# Nanobody against a spore germination immunoglobulin-like domain protein from *Brevibacillus*

Target sequence, numbered sequentially from its first residue: MKEDSQQAFRDVKVAESTVTYTVTGKASVFEGTYQYAVKQNGKVVAEGFGTASKGGPEWGTFTQKITIPSSKLTKNQPLTVELFEIDQESGEMKNKMVLPLK

Starting nanobody, the binder, numbered the same way: QVQLQESGGGLVQAGGSLRLSCAASGNILRVLRMGWYRQAPGKERELVAGISYLGSAKYADSVKGRFTISRDNAKNTVYLQMNSLKPEDTAVYYCAVLVLLRGLAGQSRRYWGQGTQVTVSS

This is the structural model for those sequences.
């Protein structure tokens, strides 16, 4: 055991800098393209796009890695992810799915 | 917060070519369908060509084989290459884009350019 370092540190803090989720599944969406949004307390904290292995009407697989800066999150509050597509002709959101994240 | 910059119109003789450009800028998450419409005097605005985010194109029958739509997603820019122009192609050409805005969870808005005159002389 080393005893010479017992008083070398002061005001030390450890903080998580990012949180990462992996969302997997199958999708049947136009051109295989879906959008995601992660929300907390109604606020979008992450968003982006992903691509399934096949476009609709076929079902493709997808893997979506979502990394969120911890500074955008409130501790001990629910997070959700929304998966959906936007109709490129009308602009309407379609096929929305909402899932809890931990 | 979105601006469209159109260019490339003008006067050209029949059989000639023009290339239209339209670039979108601003608080853009992604530009979805982009396209070109045209309106001749006394006529309704009509679709000329449209292109999806991944490049699936549609054309009016009157321009098939003569016009080519393309896009550069890194620049949020759509192009219309117009070859073998005819006097009946004379119109004001409007860029139209469907935009997803940042932070709005899939809410979209359609934007229109101010229009670019194309005149084809015989």
């Amino acid at each position: 055991m080393k005893e010479d370092s017992q008083q070398a540190f002061r005001d030390v803090k450890v903080a998580e800098s990012t949180v990462t989720y992996t969302v997997t599944g199958k999708a049947s969406v136009f051109e295989g393209t879906y959008q995601y949004a992660v929300k907390q307390n109604g606020k979008v904290v992450a968003e982006g796009f992903g691509t399934a292995s096949k476009g609709g009407p076929e079902w493709g697989t997808f893997t979506q890695k979502i990394t969120i800066p911890s500074s955008k999150l409130t501790k001990n509050q629910p997070l959700t992810v929304e998966l959906f597509e936007i109709d490129q002709e009308s602009g309407e959101m379609k096929n929305k799915m909402v899932l809890p994240l931990k | 917060q979105v601006q469209l910059q159109e260019s490339g119109g003008g006067l050209v003789q029949a059989g000639g070519s023009l290339r239209l450009s339209c670039a979108a800028s601003g608080n853009i998450l992604r530009v979805l369908r982009m396209g070109w419409y045209r309106q001749a005097p006394g006529k309704e605005r009509e679709l000329v060509a449209g292109i999806s985010y991944l490049g699936s194109a549609k054309y009016a029958d009157s321009v098939k084989g003569r016009f080519t739509i393309s896009r550069d997603n890194a620049k949020n820019t759509v192009y219309l290459q117009m070859n073998s122009l005819k006097p009946e192609d004379t119109a004001v050409y409007y860029c139209a884009v469907l935009v997803l805005l940042r932070g709005l969870a899939g809410q979209s808005r359609r934007y229109w350019g101010q229009g670019t005159q194309v005149t084809v002389s015989s």

Every structure and every verdict on binding below was computed; no laboratory affinity measurement supports any of them.

## The charged contacts at E89

The first mutant carried K58F, in CDR2, one of the nanobody's three binding loops. It was strongly disfavored by the calculation, and the parent stayed as it was. In the parent, K58 formed a salt bridge with the target's E89. With F58, the model gave no dependable placement for the residue. Phenylalanine has no charge to offer an acid, which probably explains at least part of the drop.

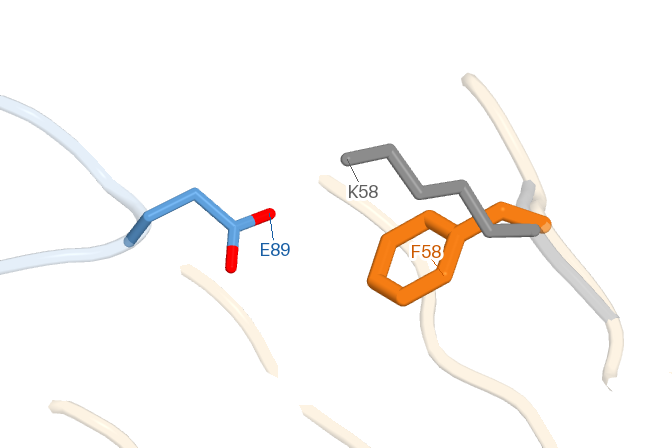
K58F in close-up, with the old side chain in gray, the new one in orange and the target's E89 in blue. The close-ups each come from a single predicted structure, whose polar contacts are dashed; the discussion ignores those that don't recur across predictions.

L32H/R33S/A105E changed two CDR1 residues and one in CDR3. This mutant was predicted to bind more weakly, and the parent was kept. L32 had packed on the target's I86 and Q88, while R33 made a salt bridge with E89 and a backbone hydrogen bond to Q88. A105 only grazed a pocket lined by K39, V44, E47, F84 and M93. None of the three new residues was placed reliably. Serine cannot replace arginine's charge opposite E89, a likely contributor, but the three effects cannot be separated.

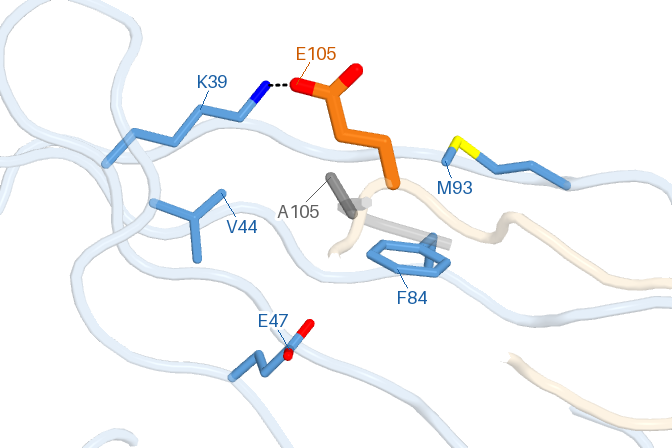
A105E beside the target's K39, V44, E47, F84 and M93.

R33K/L54I/G103D touched all three loops, and it underperformed the parent in silico by a wide margin, so nothing was carried forward. R33 held Q88 and E89 as before, L54 packed on the target's E31 and bonded to it through its backbone, and G103 made a backbone hydrogen bond to the target's E47. The model was unsure of all three replacements. Lysine keeps the positive charge at 33, so charge alone does not account for the result. Glycine has no side chain, and one inference is that adding any at 103 crowds the contact with E47.

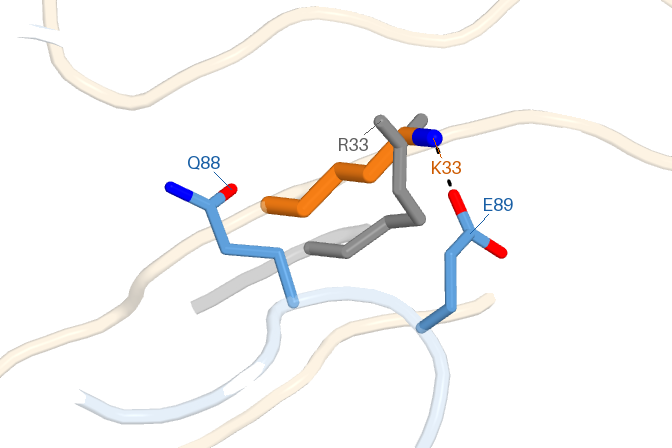
R33K next to the target's Q88 and E89.

## CDR2 alongside E31

Y53F/L54K/S56T altered three nearby CDR2 positions. The mutant outperformed the parent in silico and became the new parent. F53 kept the backbone hydrogen bond to the target's Q88 and now packed on T33 and F49. K54 kept its backbone bond to E31 and its packing there, and added contact with T33. T56, like S56, met E31 only lightly. In CDR3, L100 gained packing on Q35, though both it and L29 lost contact with F49. A lysine near the acidic E31 is a plausible source of the gain, but the three mutations were not tested apart.

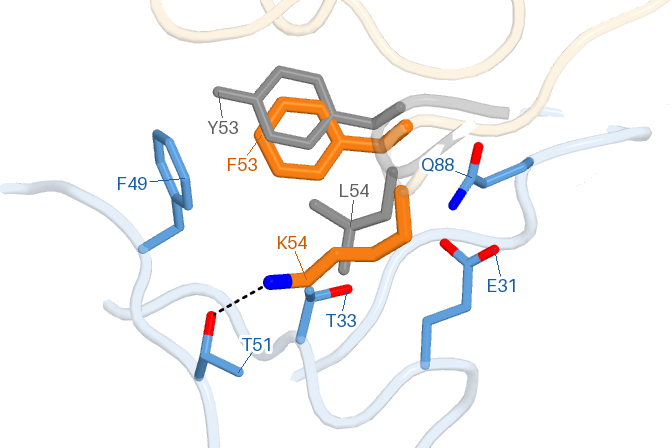
Y53F and L54K with the target's E31, T33, F49, T51 and Q88.

S52G, made alone in CDR2, was predicted to be damaging, and S52 was retained. S52 had hydrogen-bonded to the target's E31; G52 merely brushed E31 and Q88. Backbone hydrogen bonds to E31 appeared at F53 and G55, and T56 began to pack on the target's F30, yet the predicted binding was still weaker. Glycine has no side chain with which to hold E31, and the new contacts apparently did not make up for that.

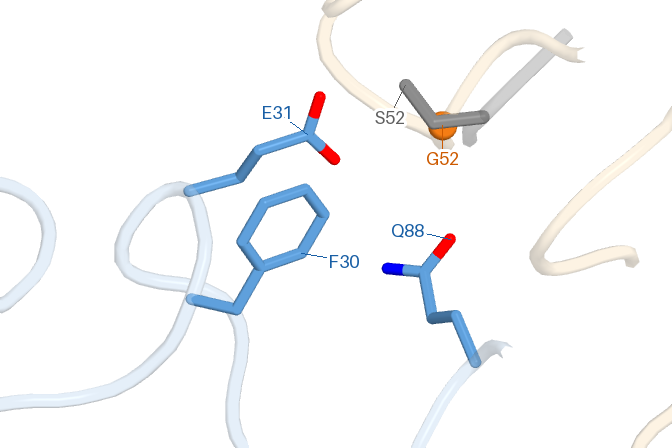
S52G with the target's F30, E31 and Q88.

## CDR3 between E47 and G91

T56N/L98W/R102S/G103R combined one CDR2 mutation with three in CDR3. The calculation strongly disfavored it, leaving the parent in place. L98 had packed on the target's Q88 and G91, and G103 had supplied its backbone bond to E47; T56 and R102 made only light contact, with E31 and E47 respectively. The model could not settle any of the new residues. Arginine at 103 brings a charge opposite to that of E47, so the poor result fits crowding better than repulsion, though any of the four could be responsible.

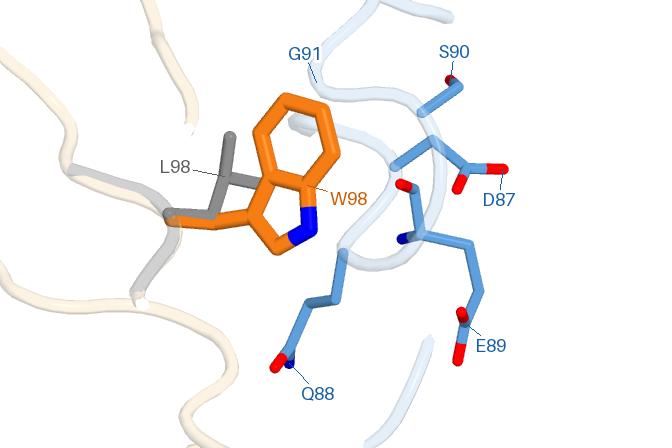
L98W laid onto the parent's pose, with the target's D87, Q88, E89, S90 and G91.

K54N/T56Y/G106V was predicted to bind much more weakly, and the parent remained unchanged. K54 had touched the target's E31 and T33 and bonded to E31 through its backbone. T56 sat lightly against E31, and G106 skimmed F84, I86 and M93. No reliable position emerged for any of the replacements. Asparagine gives up lysine's positive charge near E31, one possible cause among three.

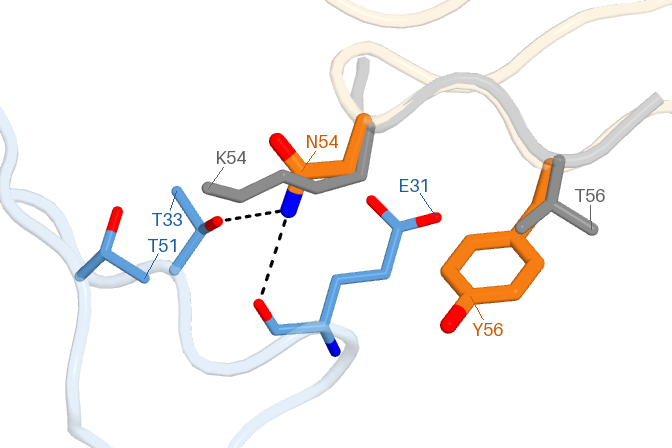
K54N and T56Y near the target's E31, T33 and T51.

S108T, a single CDR3 mutation, was predicted to be tolerated: it scored level with the parent, and S108 was kept. The hydrogen bond to the backbone of the target's G91 survived, and T108 also packed on G91. Threonine retains serine's hydroxyl group, which probably explains why so little changed.

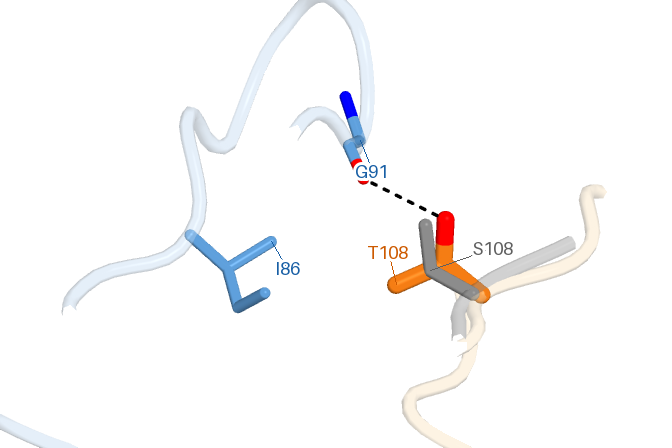
S108T with the target's I86 and G91.

## From CDR1 at F49 to CDR3 at E89

R30H/L32Y/R110N was predicted to be severely damaging, and the parent was retained. R30 had packed on the target's F49 and hydrogen-bonded to T33, L32 had covered I86 and Q88, and R110 had bonded to the backbone of E89. All three replacements were left without a trustworthy placement. Asparagine is shorter than arginine and may not reach as far, but the loss cannot be pinned on position 110.

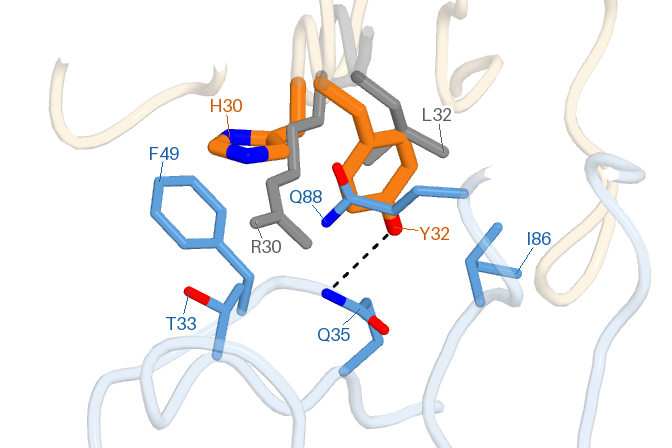
R30H and L32Y with the target's T33, Q35, F49, I86 and Q88.

L101F/S108T/R110I, all in CDR3, fell far below the parent in the calculation and was not adopted. T108 still bonded to the backbone of G91, and S108T had made no difference alone. F101 lost the light touch that L101 had on the target's E47, and I110 lost the hydrogen bond to the backbone of E89. Isoleucine's side chain cannot form hydrogen bonds, so R110I is a reasonable suspect, with L101F not excluded.

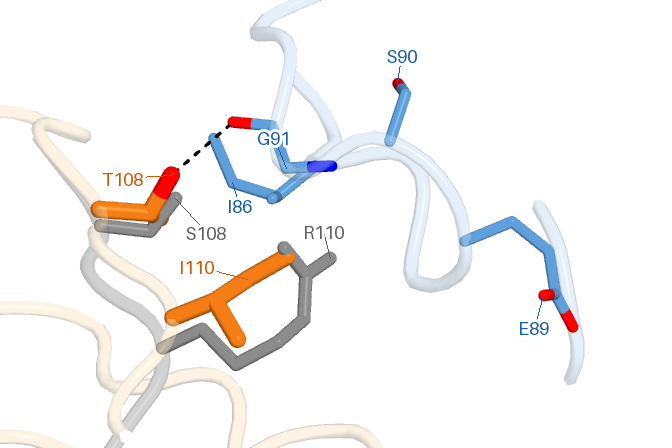
S108T and R110I with the target's I86, E89, S90 and G91.

L32T/T56Y/G106L/S108D spanned all three loops. It was heavily disfavored by the calculation, so the parent stood. The contacts at risk were those of L32 with I86 and Q88, the hydrogen bond from S108 to the backbone of G91, and the lighter touches of T56 and G106. The model was uncertain about every new residue. Leucine is much bulkier than glycine and may not fit at 106, but four simultaneous mutations leave the cause open.

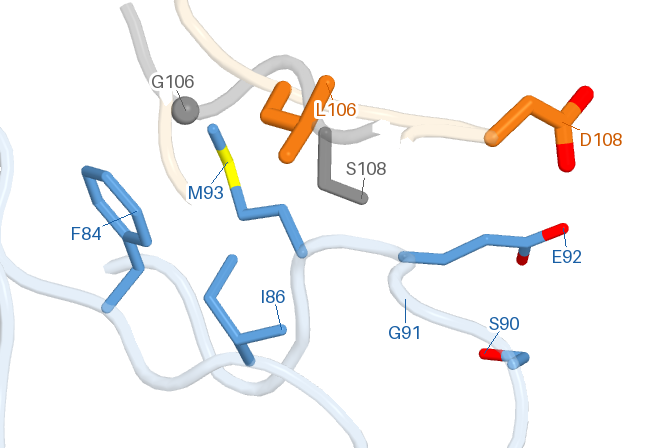
G106L and S108D with the target's F84, I86, S90, G91, E92 and M93.

R30I changed a single CDR1 residue. It was predicted to bind much more tightly than the parent, and it replaced it. I30 kept the packing on the target's F49 but lost the hydrogen bond that R30 had made to T33. Nearby, K54 gained packing on T51 and lost its backbone bond to E31. A greasy side chain suits the aromatic F49 better than a charged one, which may outweigh the lost bonds.

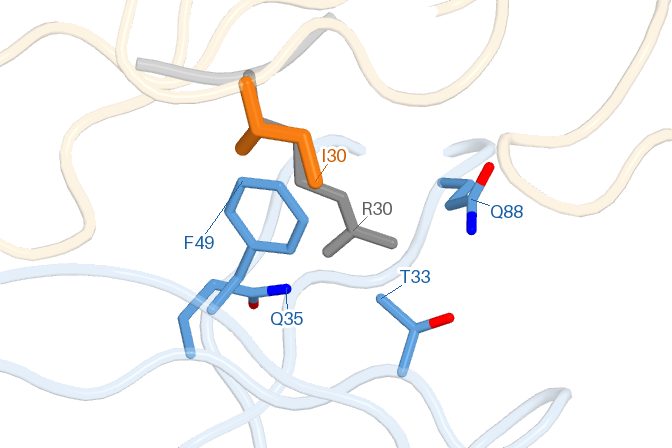
R30I with the target's T33, Q35, F49 and Q88.

## CDR1 and CDR3 around Q35, E47 and I86

K54D/R102K/A105E was predicted to be highly damaging, and the parent was left as it was. K54 now packed on the target's E31 and T51 and hydrogen-bonded to T51. R102 and A105 made only light contacts, R102 with E47 and A105 with the pocket around it. The model placed none of the substitutes securely. An aspartate near E31 sets two negative charges close together, a likely but unproven contributor.

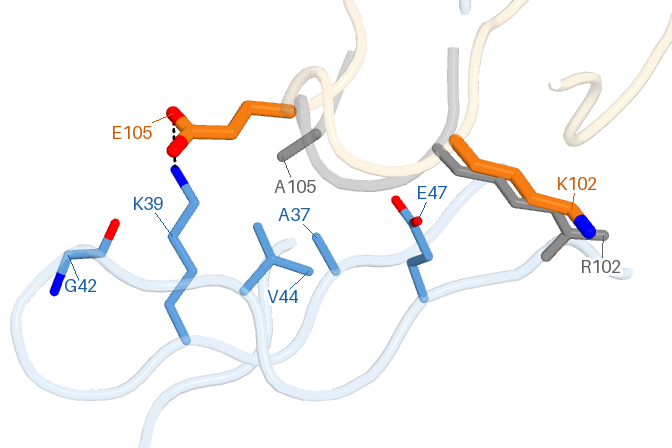
R102K and A105E with the target's A37, K39, G42, V44 and E47.

L32N, tested alone in CDR1, underperformed badly in silico, and L32 was kept. N32 still packed on the target's Q88 but no longer on I86. L29 lost its packing on G48, while K54 regained its backbone hydrogen bond to E31. Polar asparagine is a poorer partner than leucine for the hydrophobic I86, which fits the lost contact.

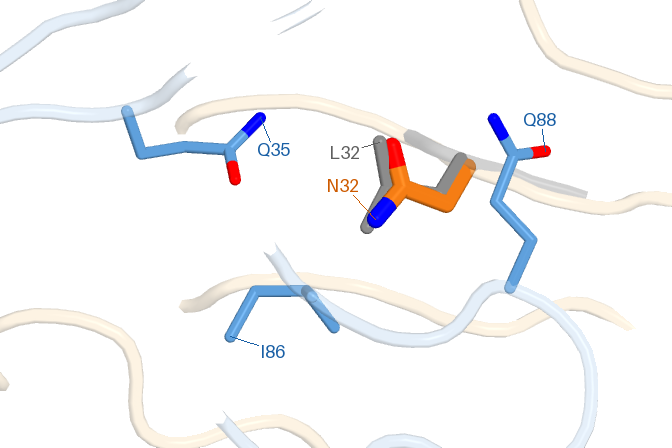
L32N with the target's Q35, I86 and Q88.

T56N/L98M/L100F was predicted to bind more weakly, and the parent was retained. N56 only grazed E31, where T56 had formed a hydrogen bond. M98 kept G91 but lost Q88, and F100 exchanged Q35 for F84 while holding I86. K54 regained its backbone bond to E31. These mixed contacts do not reveal which mutation did the harm.

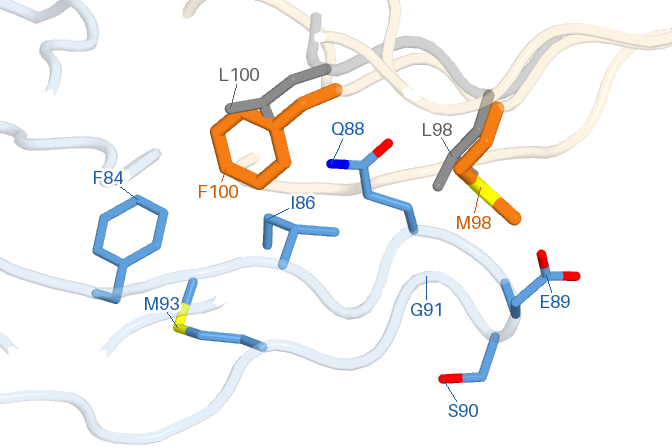
L98M and L100F with the target's F84, I86, Q88, E89, S90, G91 and M93.

L32D/R102Y/G103E fared far worse than the parent in the calculation, and none of it was kept. It put at risk L32's packing on I86 and Q88, R102's light touch on E47 and G103's backbone bond to E47. None of the new side chains had a credible placement. Glutamate at 103 may repel the like-charged E47, but the earlier failure of a group containing G103R suggests that charge is not the whole story.

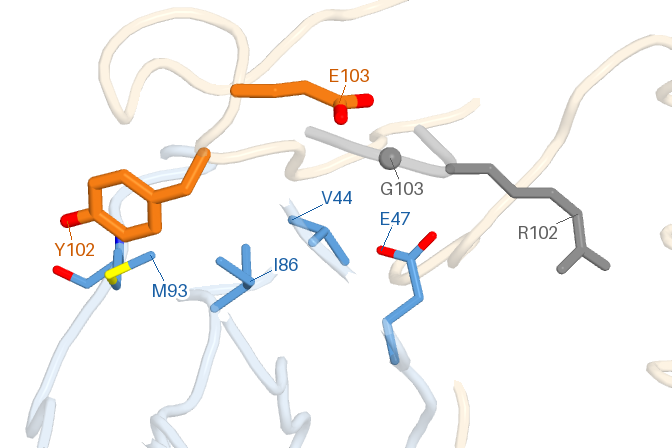
R102Y and G103E laid onto the parent's pose, with the target's V44, E47, I86 and M93.

L32N/S52G/L100T/A105G combined mutations in all three loops. It was favored by the calculation over the parent and was carried forward. N32 now hydrogen-bonded to the target's Q35 and packed on I86, and T100 also hydrogen-bonded to Q35. G52 lost the bond to E31, but F53, K54 and G55 all made backbone bonds there. G105 touched its pocket as lightly as A105 had. Some contacts went: R33's packing on E89, and F53's packing on T33 and backbone bond to Q88. Two polar side chains meeting the polar Q35 may explain the gain. L32N and S52G had each been disfavored alone, S52G in an earlier parent that still had R30, so their effects seem to depend on context.

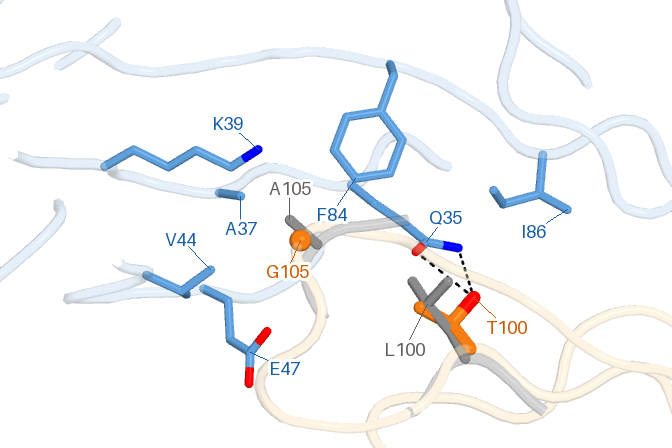
L100T and A105G with the target's Q35, A37, K39, V44, E47, F84 and I86.

## The resulting design

This last mutant was the best overall, and was predicted to bind far more tightly than the starting nanobody. Its sequence: QVQLQESGGGLVQAGGSLRLSCAASGNILIVNRMGWYRQAPGKERELVAGIGFKGTAKYADSVKGRFTISRDNAKNTVYLQMNSLKPEDTAVYYCAVLVTLRGLGGQSRRYWGQGTQVTVSS

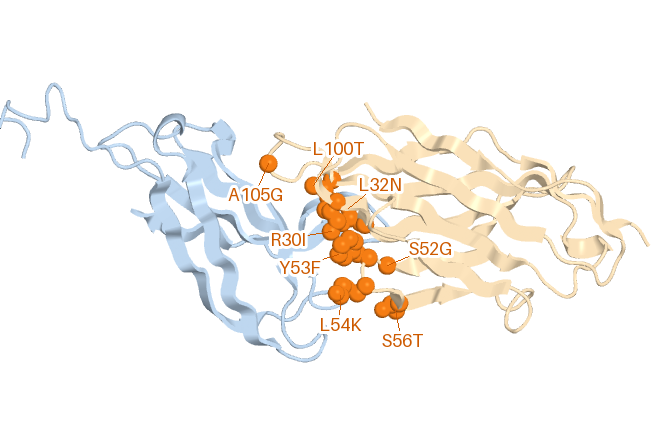
The whole complex, with the target in pale blue, the binder in pale orange, and the side chains that differ from the start as orange spheres.

## What this target wants from a binder

The predictions favored a hydrophobic residue at 30, against the target's F49. This is the clearest lesson, because R30I was tested alone.

Near the acidic E31 and E89, they favored positive charge. K54 arrived in a favored group, and groups replacing it with asparagine or aspartate did poorly. K58F was damaging alone. R33 kept its salt bridge to E89 throughout, and groups carrying R33S or R33K fell behind. R110, which bonds to the target's backbone near E89, also looks worth keeping, though it was never changed alone.

Around Q35, polar side chains at 32 and 100 were favored together. N32 without its partners was damaging, so it should not be copied alone. The same caution applies to G52.

In CDR3, small residues at 103, 105 and 106 seem safest, since every group that enlarged one was disfavored. L98 is best left in place on similar evidence. Position 108 tolerated serine or threonine, both of which can bond to the backbone of G91; aspartate appeared only in a failed group.

The predictions advise against acids facing E31 or E47, bulk in place of the CDR3 glycines, and loss of the positive charges near E89.